# Side-chain replacements in a minibinder for a bacterial pyrophosphokinase

The target is 2-amino-4-hydroxy-6-hydroxymethyldihydropteridine pyrophosphokinase, a bacterial enzyme of folate synthesis. The site combines the start of a helix, two strands and neighboring loops, and a 63-residue minibinder faces it with its second and third helices. All structures and effects described here are predictions, with no binding measurements behind them.

Target sequence: MENSVFIGLGSNQGEMIKNCNQAIEEILKLDGCSLIAKSSWYYTQPWGKEDQDWFVNGVIQIRTHLNPHELLLKLKEIESQLGRKYISRWGPRSIDADILFYGHLQFKSSDLEIPHPRIHQRKFVLIPMAEIAPHFIHPVFHKTIVELLNNVSDSKKVIRVIKGIYIR

Starting binder: MRELTEEERRRARETAERLLEENKDLPVETIIELMVEFLKDLPNDEELHDIYFRVFNEWLRRR

Modelled complex:
């Protein structure tokens, strides 16, 4: 049976939207992986006092035959490959790709925690998740993404990248 | 969409820098919203967004 997975994407160096799109391209080349949904891109205010650069963030939903550990290893390979490909003054960490949910699985080991432990606290995850899967039920808190978003105390800004016809 | 020429990239950076300087007294969130709005009427070009947002982050660090 194929598994439905949500992956968070982020970049704050170089060509940020391009980096995220390239990560999607590489993920979809993985055998047994196909795209179900993709959120808009968002400009997001950083967490942490030392990081003042803003990010591009988004979320994808994929179907995959890879188990959680196999997927983690492949995502780490993609992060490394895209970092090396775009070596510049911006450095090798040009893209992050994180497993947010793996179906409704709850799993924790030394190097992998599913669901991602901070989803319910971060608008930069909850807002794109709500765009593509508003009624998905968080397996730990038993609340929908929309319910989590409505109750989150995160004050960081998340601004949708909008393309199309301007109307004023 | 076709790839931007080097001249188009240079002009985009200059326009982004001017937009930021002309609006430097606004809250940072408002400045980003202006950038998004400014680009909304242009052809669907993710390269322009990346140029503007890179200029924004560079400007923010100098601020």
């Amino acid at each position: 049976m194929e598994n439905s997975v949500f992956i968070g994407l982020g970049s704050n160096q170089g060509e940020m939207i391009k980096n995220c799109n390239q990560a999607i391209e590489e993920i979809l080349k993985l055998d047994g992986c196909s795209l179900i949904a993709k959120s808009s891109w968002y400009y997001t205010q950083p967490w942490g006092k030392e990081d003042q650069d803003w990010f591009v963030n988004g979320v994808i939903q994929i179907r995959t035959h890879l188990n959680p550990h196999e997927l983690l290893l492949k995502l780490k390979e993609i992060e490394s490959q895209l970092g090396r490909k775009y070596i510049s003054r911006w450095g090798p960490r040009s893209i992050d790709a994180d497993i947010l949910f793996y179906g409704h699985l709850q799993f924790k080991s030394s190097d992998l925690e599913i669901p991602h432990p901070r989803i319910h606290q971060r608008k930069f995850v909850l807002i794109p998740m709500a765009e593509i899967a508003p009624h998905f039920i968080h397996p730990v808190f038993h609340k929908t993404i929309v319910e989590l978003l409505n109750n989150v105390s995160d004050s960081k800004k998340v601004i949708r990248v909008i393309k199309g016809i301007y109307i004023r | 969409m076709r790839e931007l020429t080097e001249e188009e990239r240079r002009r985009a950076r200059e326009t982004a820098e001017r937009l930021l300087e002309e609006n430097k007294d606004l809250p940072v969130e408002t400045i980003i919203e202006l950038m998004v709005e400014f680009l909304k009427d242009l052809p669907n070009d993710e390269e322009l967004h990346d140029i503007y947002f890179r200029v924004f982050n560079e400007w923010l660090r100098r601020r």

Initially, binder helix 2 lies against target Y43, W54, K157 and I159, while helix 3 reaches from target K163, past M16 and I17, to D53. Replacements always refer to the binder. Each mutant is built on and compared with the reference, the best design so far.

## 1. E37A/N44S/F53T

E37A/N44S/F53T, placed in the starting design, shifts predicted binding very unfavorably, and no reliable complex emerges. Binder E37 and N44 have no stable target contacts to lose, but F53 rests against target M16, Y43, W54, F55 and V56. Threonine is probably too short to cover this hydrophobic patch, although the other replacements may contribute.

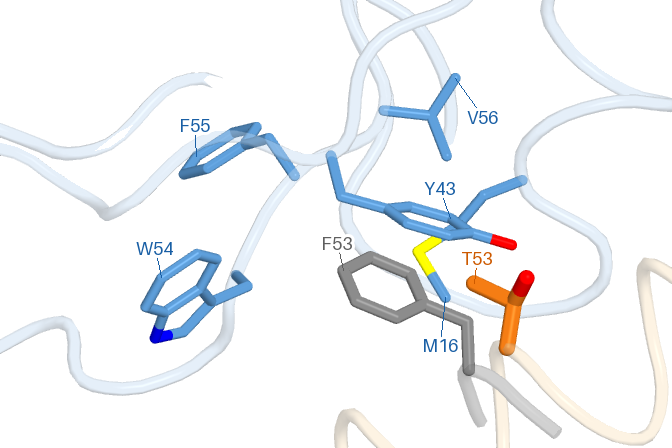
F53T, overlaid on the earlier design's pose near target M16, Y43 and W54, with the old side chain gray, the new one orange and target residues blue. Dashes in these pictures mark polar contacts in a single prediction; the discussion ignores those that don't recur across predictions.

## 2. E46H/F53Y

The predicted result for E46H/F53Y is a large setback, again without a dependable binding mode. In the reference, binder E46 touches target I17, hydrogen-bonds to N21 and forms a salt bridge with K163. Histidine removes that negative charge, while tyrosine adds a hydroxyl that may fit poorly in the patch around binder position 53.

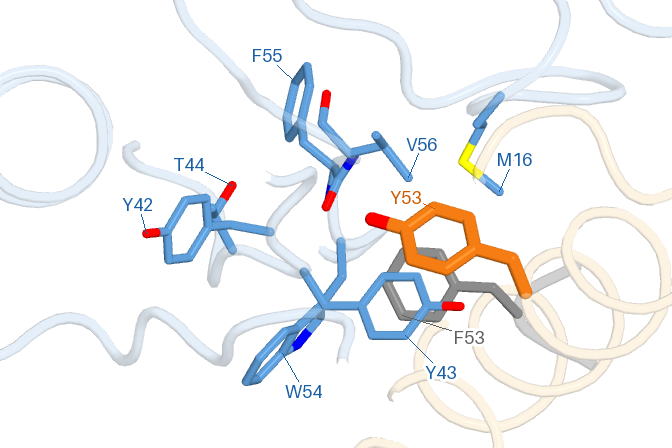
F53Y, overlaid on the earlier design's pose, with target M16, Y43, W54, F55 and V56.

## 3. E29D/F53Y

In the E29D/F53Y mutant, predicted recognition of the target is far poorer, and the binder's placement is uncertain. E29D shortens a side chain that lies against target K157. Since this mutant and the previous one share F53Y, the tyrosine is the likelier cause, though it is not tested alone.

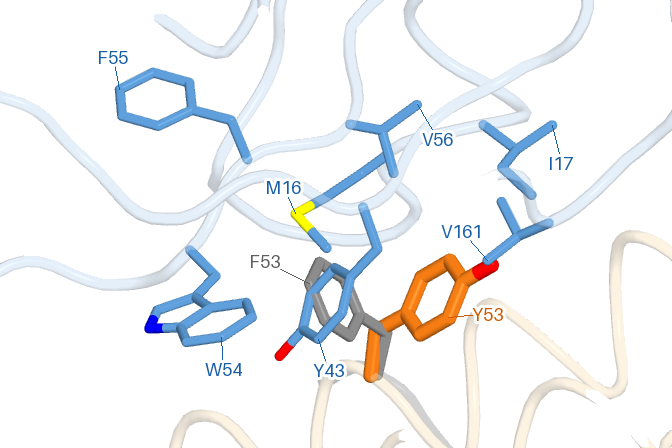
F53Y among target M16, I17, Y43, W54 and V56.

## 4. F53M/L60R

Calculations indicate that F53M/L60R favors complex formation, and it becomes the reference. Binder M53 keeps only target M16 and Y43 from the phenylalanine's partners, while R60, like the leucine before it, just grazes target Q52 and W54. These contacts do not explain the gain. Possibly a long, flexible, nonpolar chain fits position 53 more comfortably than a rigid ring.

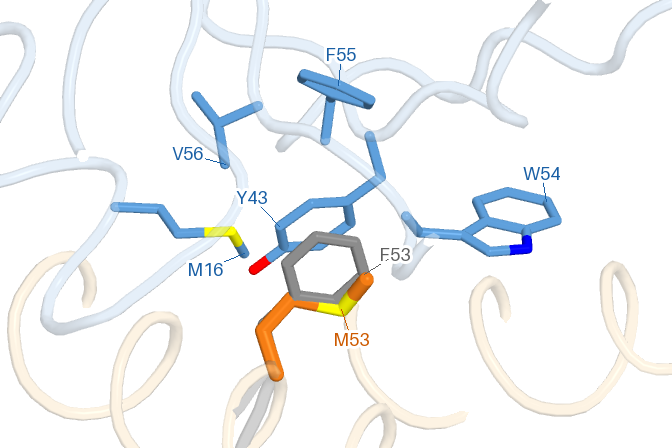
F53M beside target M16, Y43, W54, F55 and V56.

## 5. V28P/E46Y

Adding V28P/E46Y shifts predicted binding favorably, and both replacements are carried forward. Binder P28 makes lighter contact with target W54 than valine does. Y46 gives up the hydrogen bond to target N21 and the salt bridge, lying instead against target I17, W41 and K163. Binder N44 gains a backbone hydrogen bond to target K163, while binder H49 loses its hold on target Y43. The ring's broader surface may offset the lost polar bonds, but the proline could also matter.

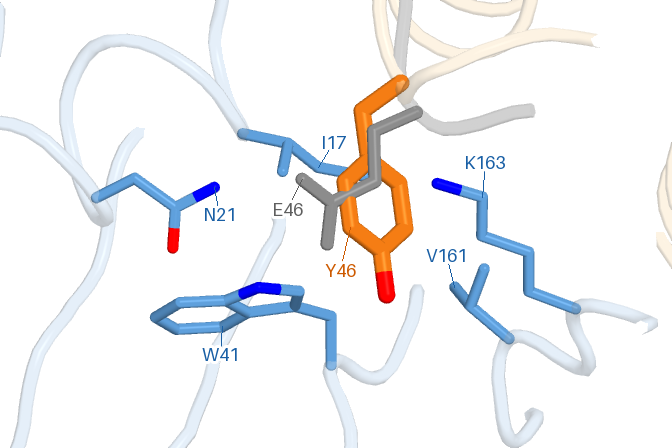
E46Y with target I17, N21, W41 and K163.

## 6. L42N/R60D

L42N/R60D is a predicted setback and is discarded. In the current reference, binder R60 leans on target W54 and hydrogen-bonds to the backbone of Q52. D60 does neither, and its charge may be unwelcome near target D51 and D53. L42N loses a faint contact with target Y166, and nearby binder K40 and N44 lose their contacts with the target's 162–164 loop. Either region could account for the decline.

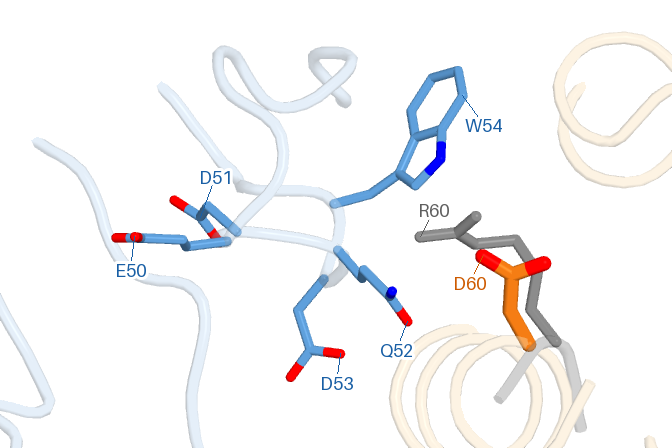
R60D near target D51, Q52, D53 and W54.

## 7. V36Q/R54M

With V36Q/R54M, predicted recognition is better, making this mutant the new reference. Binder Q36 retains the valine's contacts with target Y43 and V161 and adds hydrogen bonds to the backbone of R160 and I162. An amide suits exposed backbone because it can both donate and accept hydrogen bonds. Binder M54 settles against target G14 and E15, where arginine only brushes G14. Both are plausible contributors, and the gain comes despite binder K40 and N44 releasing the target loop.

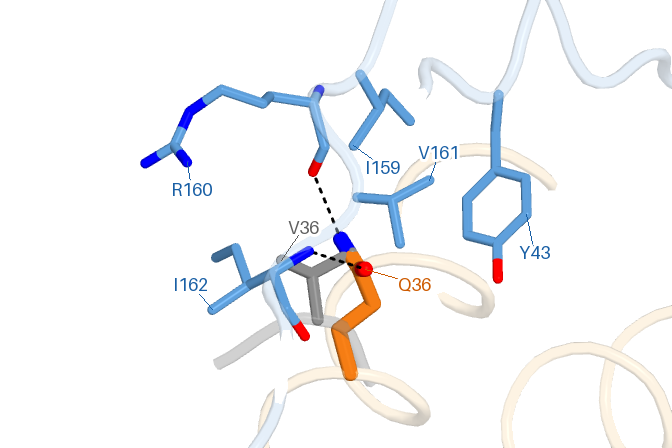
V36Q alongside target Y43, R160, V161 and I162.

## 8. M1L/D45L/H49L

Calculations show M1L/D45L/H49L favoring the complex, so all three replacements enter the reference. Binder position 1 remains without a stable target contact. D45L trades a salt bridge with target K163 for nonpolar contact with I162. H49L gives up a hydrogen bond to the target I162 backbone, and the leucine only skims target I17, Y43 and V161. Binder Y46 now hydrogen-bonds to the backbone of target I162 and G164, suggesting that the leucines may help partly by letting the tyrosine reposition.

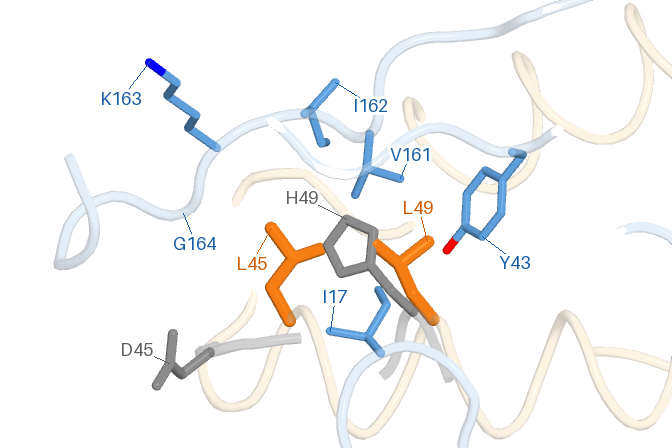
H49L and D45L with target I17, Y43, V161, I162 and K163.

## 9. E3K/R60L

E3K/R60L leaves predicted binding about where it was, and the reference stays. Binder K3 brings a positive charge near target K18, and L60 loses the hydrogen bond to target Q52 and most contact with W54. Those arginine contacts therefore seem dispensable. The decline in mutant 6 more likely reflects the added negative charge or L42N.

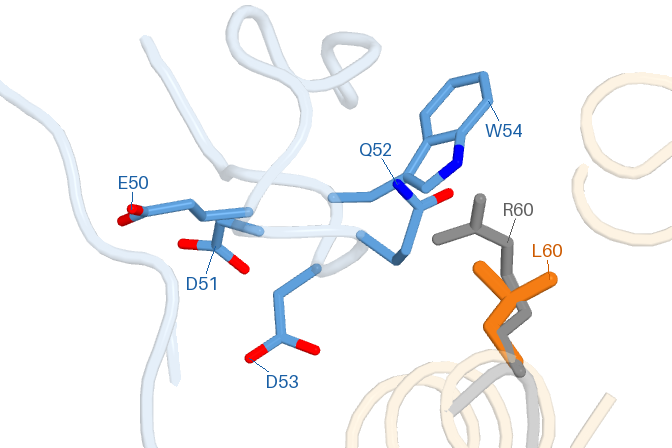
R60L near target D51, Q52, D53 and W54.

## 10. Q36W/Y46W/M54V

Q36W/Y46W/M54V amounts to a large predicted setback. Binder W36 touches target V161, I162 and I165 but loses Y43 and the glutamine's backbone hydrogen bonds. W46 keeps only target I17, losing V161, I167 and the tyrosine's hydrogen bonds. V54 preserves contact with target G14. The two bulky rings probably cost most, by removing polar partners from the same stretch of target backbone.

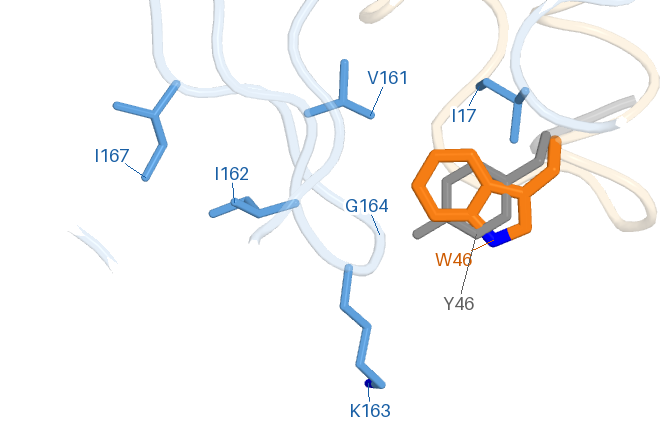
Y46W with target I17, V161, I162, G164 and I167.

## 11. M35I/Y46E/N57Q

In the M35I/Y46E/N57Q mutant, predicted recognition is essentially intact, and the reference is kept. Binder position 35 has no stable target contact with either residue. E46 loses the tyrosine's loop contacts but keeps target I17 and recovers the hydrogen bond to N21. Binder Q57 preserves the asparagine's contact with target D53 and its bond to the W54 backbone, and also packs against W54. Tyrosine is thus not essential at position 46, though the other replacements may be compensating.

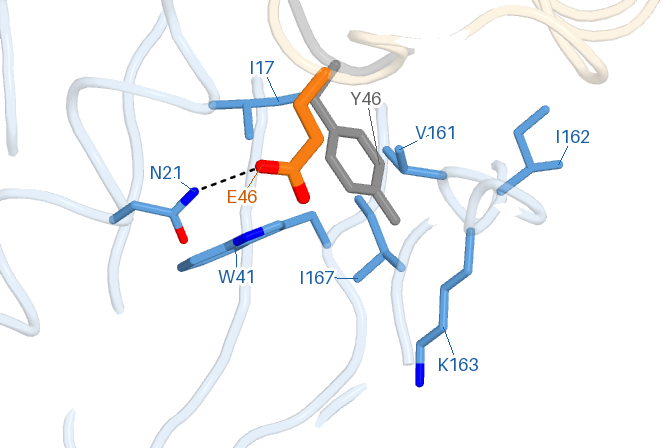
Y46E among target I17, N21, V161, I162 and I167.

## 12. E6I/L49A/R61L

Calculations indicate that E6I/L49A/R61L disfavors complex formation. Binder position 6 makes no lasting target contact before or after. R61L exchanges a salt bridge with target D53 for contact with D51, a poor chemical match for leucine. A49 no longer reaches target V161, and binder Y46 loses its hydrogen bonds to the target backbone. The lost charge pair and the rearranged loop contacts are both reasonable explanations.

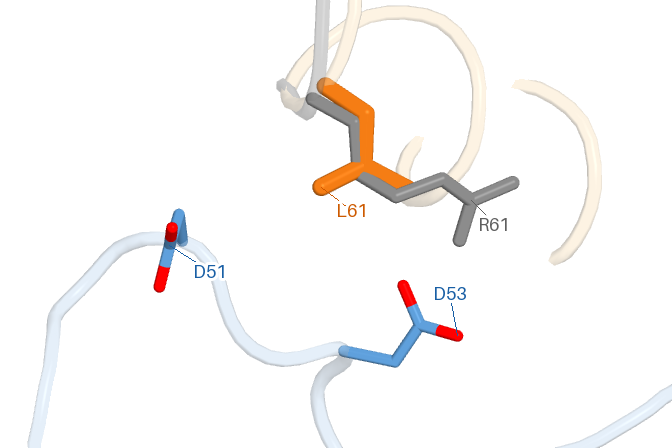
R61L beside target D51 and D53.

## 13. Q36E/M53F

Placing Q36E/M53F in the reference shifts predicted binding very unfavorably. Binder E36 keeps a hydrogen bond to the target I162 backbone but loses the one to R160, perhaps because a carboxylate cannot donate. F53 regains target W54, F55 and V56, yet binder Y46 loses target V161 and its bonds to the loop. The two replacements cannot be separated, but wider contact at position 53 does not ensure a better prediction.

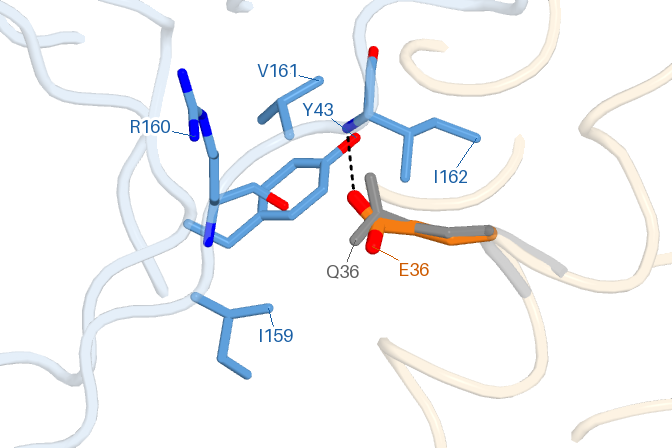
Q36E alongside target Y43, R160, V161 and I162.

## 14. Y46E/L49H

The prediction for Y46E/L49H is a setback. Binder E46 again swaps the loop contacts for a hydrogen bond to target N21. H49 presses against target I17, Y43 and V161 and hydrogen-bonds to Y43 and the I162 backbone, while binder L45 moves from target I162 to K163. Because Y46E is tolerated in mutant 11, suspicion falls on the histidine, whose new bonds may not repay the cost of burying a polar ring.

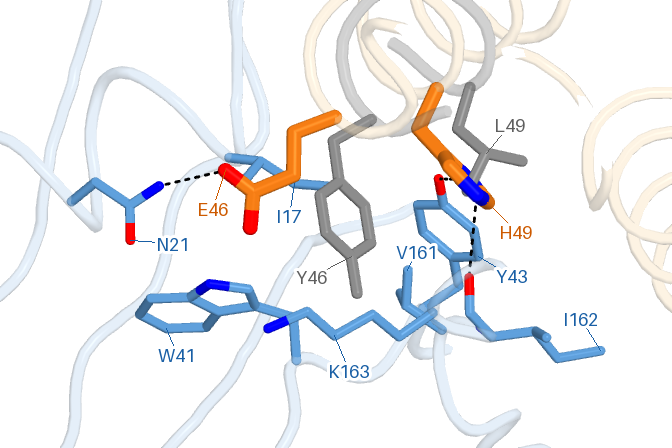
Y46E and L49H with target I17, N21, Y43, V161 and I162.

## 15. E29D/I32V

With E29D/I32V, predicted recognition is about the same, so the reference is unchanged. Binder D29 loses target I159 but touches W54 and forms a salt bridge with K157. V32 keeps the isoleucine's partners, target Y43, W54 and I159. This tolerance of E29D strengthens the case against F53Y in mutant 3.

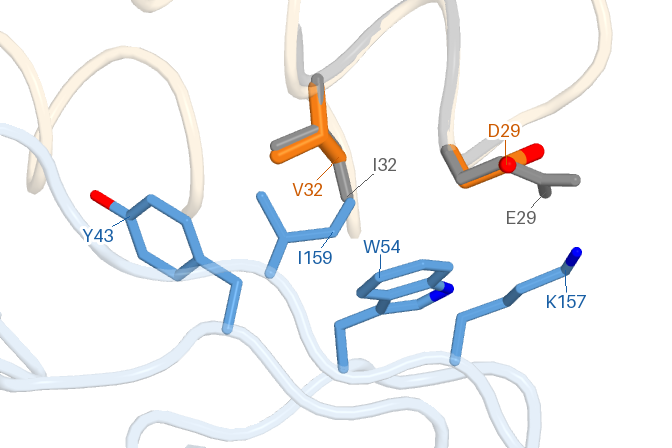
I32V and E29D with target Y43, W54, K157 and I159.

## 16. R9H/L49I/R61H

Calculations find that R9H/L49I/R61H disfavors the complex. Binder H9 gives up a salt bridge with target E15 and touches W90, while H61 reduces the salt bridge with target D53 to a hydrogen bond. I49 rests against target Y43. Binder E3 and E6 gain salt bridges with target K18 and R89, but binder R60 loses its bond to target Q52. Removing two arginines from acidic partners may explain the decline, although the change at position 49 could too.

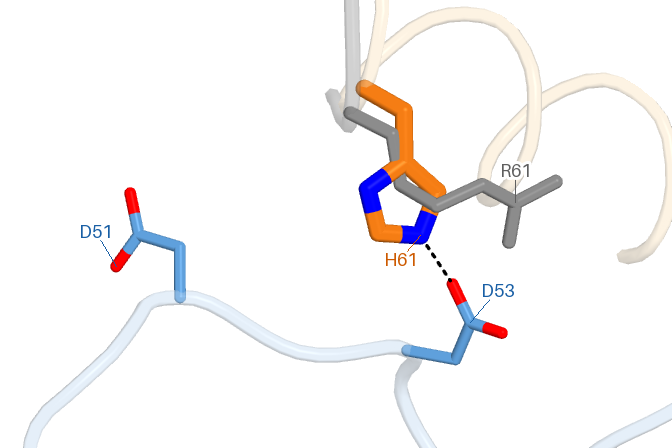
R61H beside target D51 and D53.

## What the predictions favor at this site

The best design is mutant 8, which carries M1L/V28P/V36Q/D45L/E46Y/H49L/F53M/R54M/L60R. Its modelled interface is confident, and its predicted binding is far better than that of the starting design.

Final binder: LRELTEEERRRARETAERLLEENKDLPPETIIELMQEFLKDLPNLYELLDIYMMVFNEWRRRR

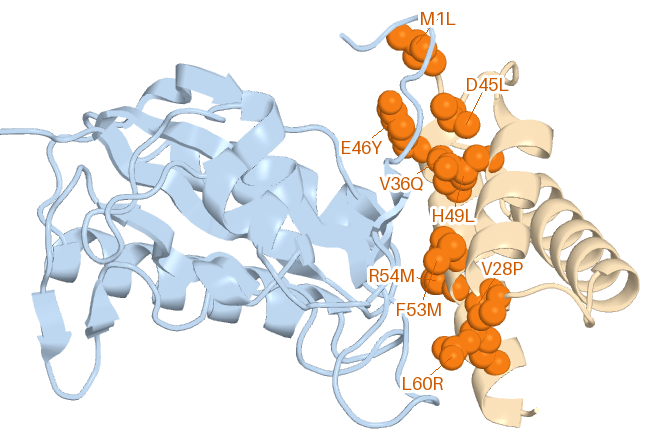
The final complex, with the target pale blue, the binder pale orange and side chains that differ from the start as orange spheres.

Since every mutant combines replacements, preferences at single positions remain inferences. The predictions favor a nonpolar center: methionine at binder position 53 against target M16 and Y43, isoleucine or valine at 32 against target Y43, W54 and I159, and leucines at 45 and 49. Threonine or tyrosine at 53 accompanies large losses, and every departure from leucine at 49 accompanies a decline.

Around this center, they favor side chains that hydrogen-bond to exposed target backbone. Binder Q36 serves target R160 and I162, and Y46 serves I162 and G164, though glutamate at 46 can be tolerated. An amide at binder position 57 holds the target W54 backbone. Binder D50, which is never varied, bonds to the backbone of target M16, I17 and K18 at the start of their helix.

At the edges, the predictions favor keeping binder R61 opposite target D53 and, more tentatively, R9 opposite target E15. They count against tryptophans at binder positions 36 and 46, and against a negative charge at 36 or 60.